Interviewer: The target is the intracellular proteinase inhibitor BsuPI domain-containing protein from Mariniphaga sediminis.

Target sequence: MDEKTKKKQCCLFAFLDVWDSSFAPGCTIDVPVHIINDTCEKWNGFIELSVMFEGEKVNRQNISCELAGLGKEVYEEKMKLPSEKGKYELVAEITYNSESVKSIRDFKIK

Starting binder: GEITIKVSREELKENFEDVFEEVVEKNPSLDDDDVKITFEFYWKDDDDDDEVRWKFEFSSKKQLLKFLKVLSEILKKKQ

The predicted pose of the binder on its target:
């Protein structure tokens, strides 16, 4: 097996457990953030939860995380959404040892 | 190389193994060592034509398949 370099690609995943496609202006929603550590090693780090409009962050908050190896957690967040109608993205970003993993989910305010 | 894979929520929710086989069959480049994989998971809003998308990035077939299994389990809980 010569996949030793592939083992360095251990998997941390974030899911944004938000399924509605649109929301009312300025509402506050529950954002359950599922995070999975598919590595055998404990992970300590941060998830940045943000709302993007045309490439700009219009809202953001950080989630401090600690997961056991092969662990799963759900972080119950609340986020106030923008008041201006339009298309947005809800983004969860994990930064780990200078690497970044993103989970990006579209939505509308209408 | 980069590969973009799109799968609907309904496909993944109903049968992960069918989705897995189809993704592998249609994308032989997944086995390449230097592949960058963008996975788009989408569904339609009941009330309009727009699709809601999730985008994820992976560096191997193994990572993608582990992710798809986890996602399928989460989707089954939402039934």
């Amino acid at each position: 097996m010569d996949e030793k370099t592939k083992k360095k690609q251990c998997c941390l995943f974030a899911f944004l457990d938000v399924w509605d496609s649109s929301f009312a202006p300025g509402c506050t929603i529950d954002v359950p953030v599922h995070i999975i550590n598919d590595t055998c090693e404990k992970w300590n780090g941060f998830i940045e939860l943000s709302v993007m409009f045309e490439g700009e962050k219009v809202n953001r908050q950080n989630i401090s995380c600690e997961l056991a190896g092969l662990g799963k957690e759900v972080y119950e967040e609340k986020m106030k959404l923008p008041s201006e109608k339009g298309k947005y993205e809800l983004v969860a970003e994990i930064t780990y040892n200078s690497e970044s993993v993103k989970s990006i989910r579209d939505f509308k305010i209408k | 190389g980069e590969i973009t894979i799109k799968v609907s929520r309904e496909e993944l929710k109903e049968n992960f193994e069918d989705v897995f086989e189809e993704v592998v069959e249609k994308n032989p480049s997944l086995d390449d060592d230097d592949v960058k994989i963008t996975f788009e998971f989408y569904w339609k809003d009941d009330d309009d034509d727009d699709e809601v998308r999730w985008k994820f990035e992976f560096s191997s077939k193994k990572q993608l398949l582990k992710f798809l299994k986890v996602l399928s389990e989460i989707l089954k809980k939402k039934q």

Designer: Every structure and effect here is computed by prediction rather than measured.

Interviewer: Would V52I+S59K+F67M in the binder disrupt binding?

Designer: No, predicted binding looks undisturbed. I52 keeps target S21 but loses D106, K59 pairs with target E99, and M67 touches target F15 as well as F13. Gains and losses may cancel, and the starting sequence remains the working design.

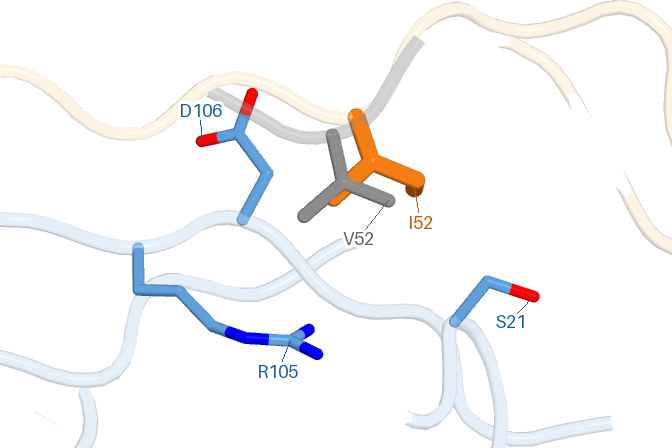
V52I near target S21, R105 and D106, with the old side chain gray, the new one orange and target residues blue. The close-ups each come from a single predicted structure, whose polar contacts are dashed; some don't hold up in repeat predictions, and the text doesn't count them.

Interviewer: How would W54F change engagement with the target?

Designer: It strengthens predicted engagement. On the binder's third strand, the smaller ring keeps target W19 and R105 and adds F15, which binder F41 now reaches too. Phenylalanine may fit this aromatic cluster better. This becomes the working design.

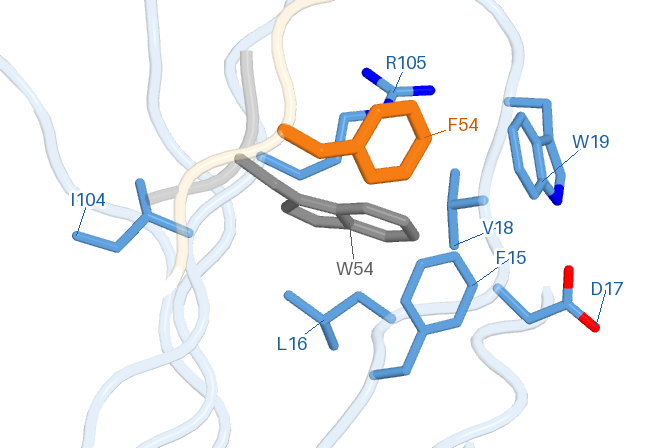
W54F beside target F15, W19 and R105.

Interviewer: F41A would impair recognition. True?

Designer: True, in the prediction. F41, on the binder's second strand, rests against target F15 and W19. Alanine reaches neither, probably leaving a gap, so F41 stays.

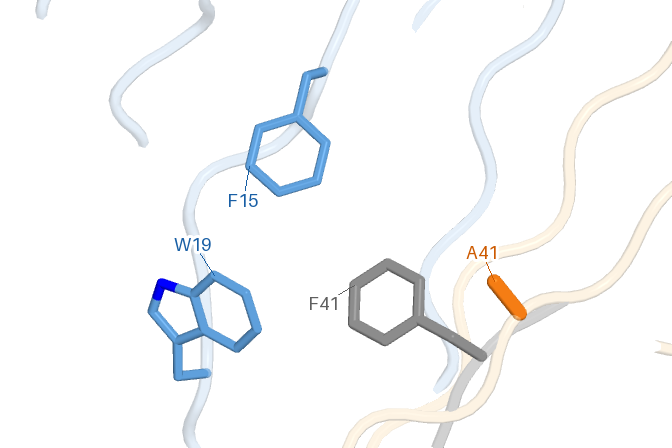
F41A with target F15 and W19.

Interviewer: Is F41M+L71R+I74G positive, negative or null for affinity?

Designer: Strongly negative, as modelled, and we drop it. The mutant has no reliable placement on the target. All three original residues lie by target F15, so removing a ring, adding a charge and putting glycine in a helix could each hurt.

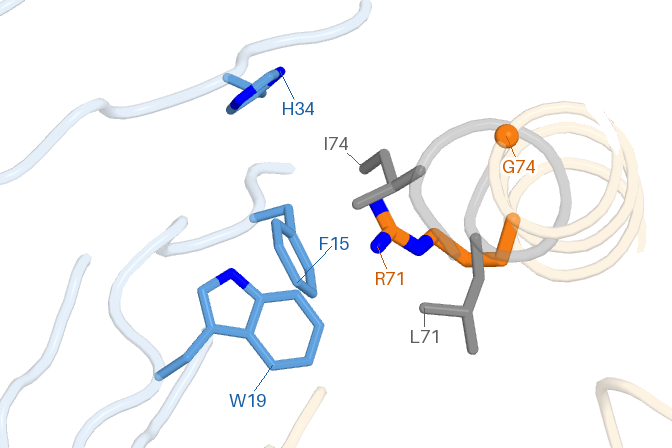
L71R and I74G laid onto the earlier design's pose, near target F15, W19 and H34.

Interviewer: Is W43F+K55R+F56N likely to strengthen binding?

Designer: Yes, that is the prediction. F43 still meets target W19. R55 keeps the backbone pairing with target I104 and adds a salt bridge to E89. N56 gives up target F15 but hydrogen-bonds to S103. Polar partners seem to suit this strand edge, though credit can't be divided. All three join the working design.

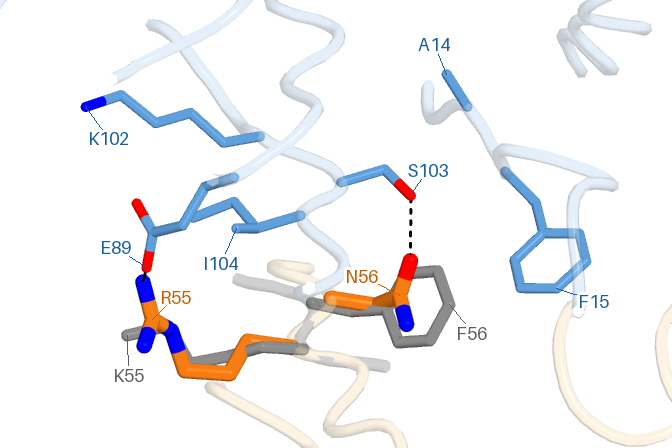
F56N and K55R near target E89, S103 and I104.

Interviewer: Would F43P+R55K+F67M disrupt binding?

Designer: Yes, predicted binding suffers, so none is kept. K55 loses the bridge to target E89, and M67 holds target F13 but not F15. P43 still touches target W19, although proline generally suits strands poorly. Any of these could contribute.

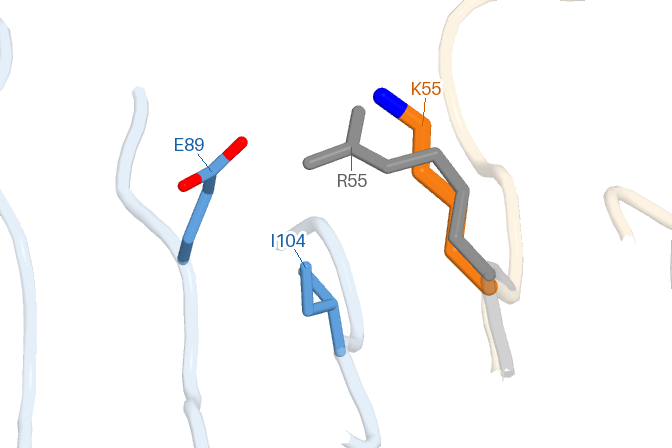
R55K with target E89 and I104.

Interviewer: What would E22K+D50E+K66R do to engagement?

Designer: It is predicted to strengthen it. Loop residue E50 preserves the salt bridge to target K108. On the binder's third helix, R66 keeps target F13 and the bridge to D38, and extends to I36. K22 makes no lasting contact. Longer reach may help, but no substitution is isolated. This is the new working design.

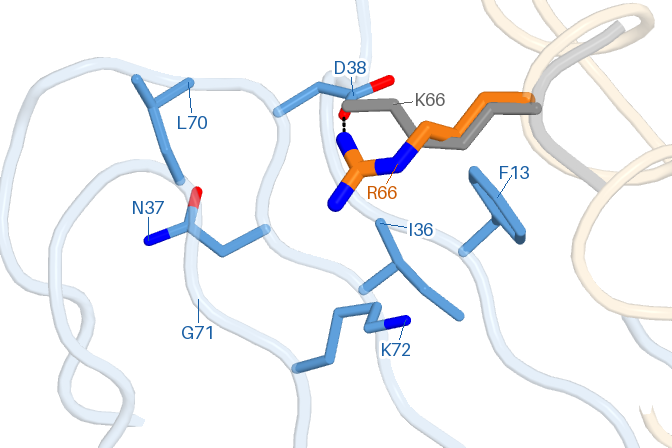
K66R beside target F13, I36 and D38.

Interviewer: Is it true that N15E+E57I+K62R would impair recognition?

Designer: True, predicted recognition falls sharply, and we discard the mutant. Binder position 15 stays off the interface, and R62 gains a bridge to target D38. I57 keeps its backbone pairing with target K102 but loses V101 and the side-chain hydrogen bond to K102's backbone, a plausible cost.

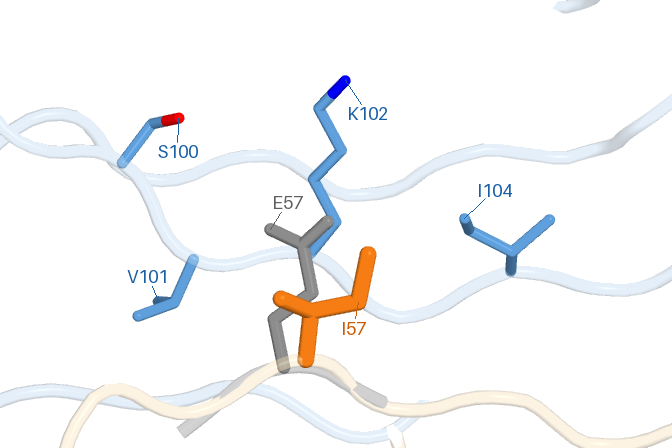
E57I near target V101, K102 and I104.

Interviewer: How do you rate D34G for affinity?

Designer: Negative, by prediction, so D34 stays. This loop residue only grazes target K7, and glycine makes no steady contact. Binder F41 also leaves target F15 and W19, but the local contacts don't explain why.

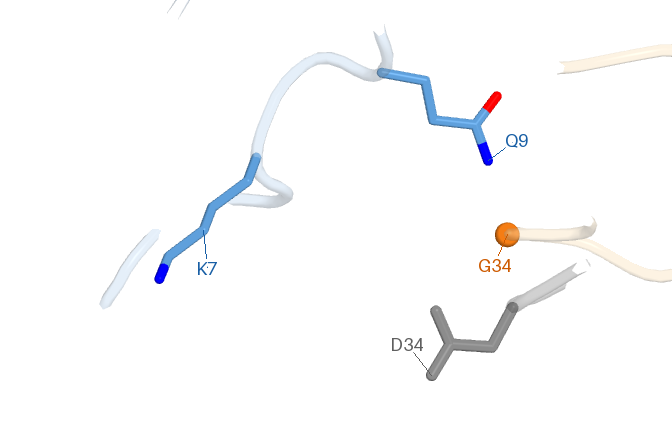
D34G with target K7 and Q9.

Interviewer: Is E57I alone likely to strengthen binding?

Designer: No, it is predicted to weaken it greatly. Isoleucine gains contact with target I104 but cannot hydrogen-bond through its side chain to K102's backbone. That polar link seems worth more than added hydrophobic contact. This substitution could account for the earlier triple's drop, and E57 stays.

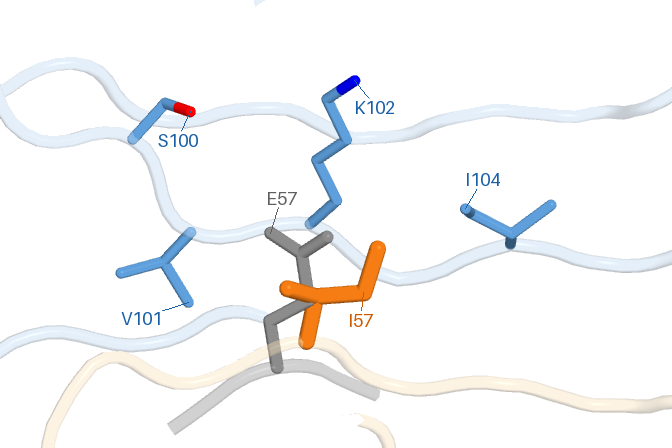
E57I alone beside target V101, K102 and I104.

Interviewer: Would S59L+K62R+K69I disrupt binding?

Designer: Yes, modelled binding weakens. In the loop after the third strand, L59 trades a backbone hydrogen bond with target Q9 for contact with E99 and V101. R62 bridges to target D38, while I69 stays off the interface. None carries forward.

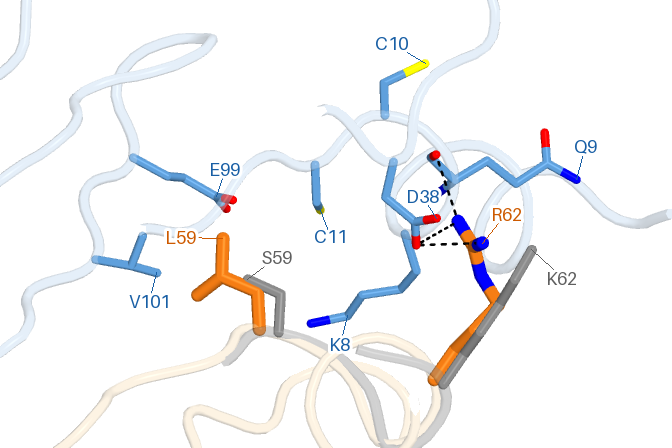
S59L and K62R near target Q9, D38, E99 and V101.

Interviewer: How would S59L by itself change engagement?

Designer: It weakens predicted engagement, so we keep serine. Leucine again leaves target Q9, which may be the cost. The earlier mutant containing S59K was neutral, but serine then only brushed Q9, so its value may depend on the surrounding design.

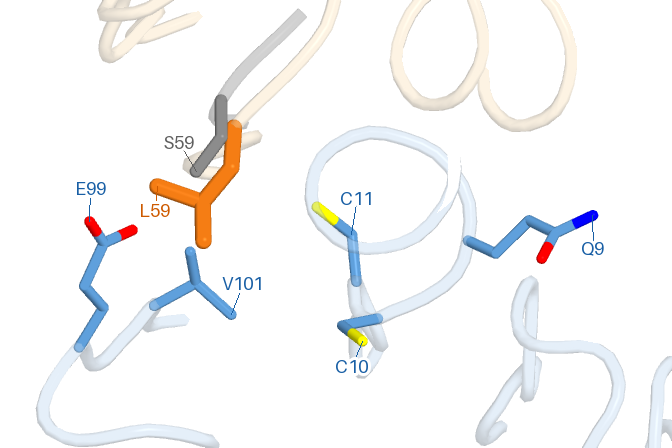
S59L alone with target Q9, E99 and V101.

Interviewer: Restoring tryptophan with F43W would impair recognition. True?

Designer: True, and the predicted loss is large. W43 still touches target W19, but binder F41 loses target F15. The bulkier ring may crowd the cluster in this design, so F43 stays.

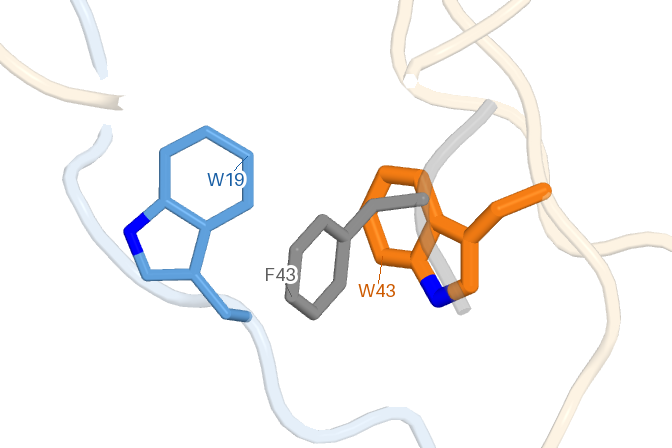
F43W against target W19.

Interviewer: Positive, negative or null for affinity: D34E+F41K+F54L?

Designer: Very negative, according to the prediction, and we set it aside. Neither E34 nor K41 holds onto the target, and L54 keeps target W19 and R105 but loses F15. Removing both rings probably undermines the aromatic cluster, though their shares are unknown.

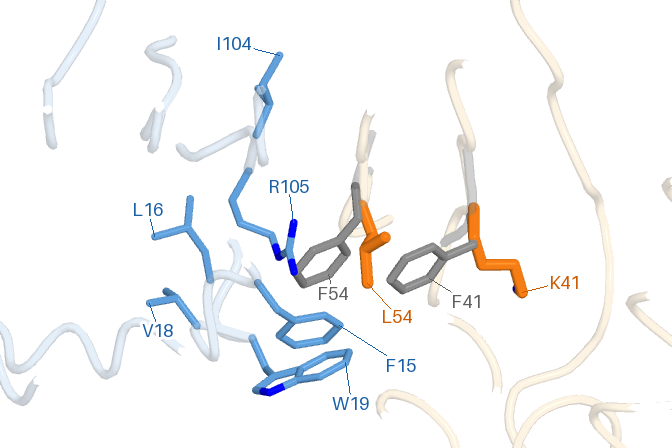
F54L and F41K near target F15, W19 and R105.

Interviewer: Is E50K+F54L+Q63M likely to strengthen binding?

Designer: No, expect much weaker binding. K50 loses the bridge to target K108, presumably because like charges repel, and L54 again misses target F15. M63 spreads over target C11, L12, F13 and D38 but forfeits a hydrogen bond to C10's backbone. The working design stands.

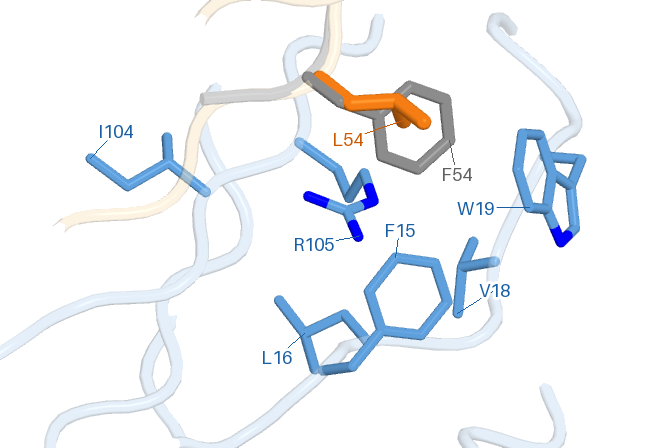
F54L beside target F15, W19 and R105.

Interviewer: Would R66E disrupt binding?

Designer: Yes, severely in the model. Glutamate keeps target F13 but loses I36 and the bridge to D38. An acid near that aspartate is probably repelled, whereas lysine and arginine both pair with it. R66 stays.

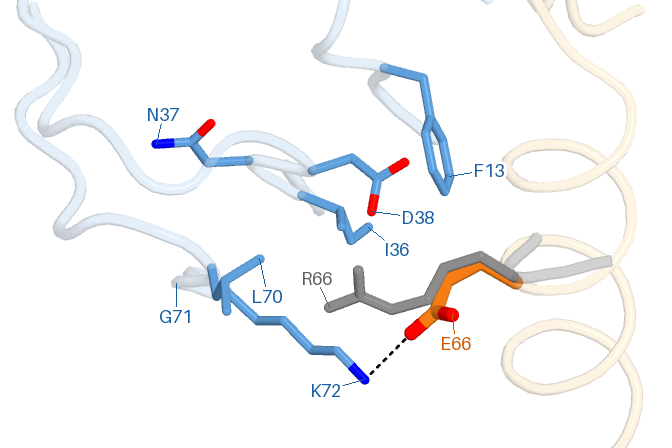
R66E with target F13, I36 and D38.

Interviewer: How would E50V change engagement?

Designer: Predicted engagement falls steeply, so E50 stays. Valine just skims target S21 and cannot pair with K108. Aspartate and glutamate both make that bridge, which suggests the charge matters.

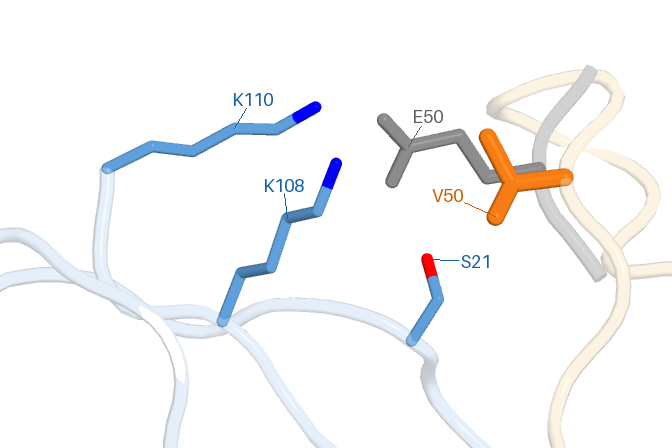
E50V near target S21, K108 and K110.

Interviewer: Which design comes out best overall?

Designer: The one carrying E22K+W43F+D50E+W54F+K55R+F56N+K66R. It is predicted to bind far better than the start, with a confidently modelled interface.

Final binder: GEITIKVSREELKENFEDVFEKVVEKNPSLDDDDVKITFEFYFKDDDDDEEVRFRNEFSSKKQLLRFLKVLSEILKKKQ

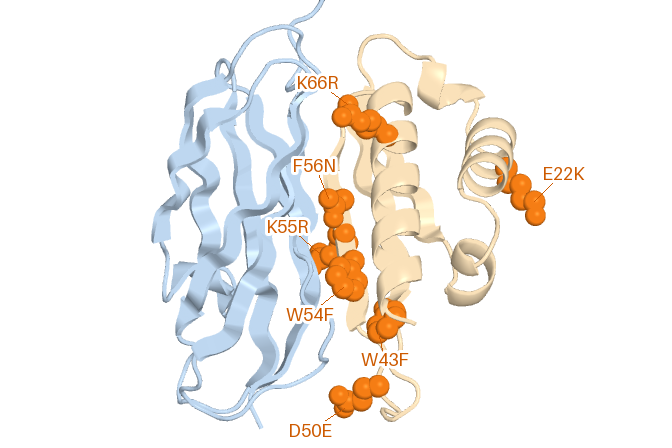
The final complex, with the target pale blue, the binder pale orange and side chains that differ from the start as orange spheres.

Interviewer: What does this target want from a binder?

Designer: The predictions favor a hydrophobic cluster around target F15 and W19. It uses phenylalanine at binder positions 41, 43 and 54, backed by F67, L71, I74 and L75 on the helix.

They also favor a strand pairing with target K102, I104 and D106 and carrying polar side chains: R55 for target E89, N56 for S103 and especially E57 for K102's backbone. Binder S59 follows, beside target Q9. Complementary charges complete the interface, with an acid at binder 50 facing target K108 and a base at 66 facing target D38.

The predictions argue against tryptophan at binder 43 or 54, stripping rings from the cluster, and glycine at 34. They also disfavor isoleucine at 57, leucine at 59, removing the acid at 50 and reversing the charge at 66.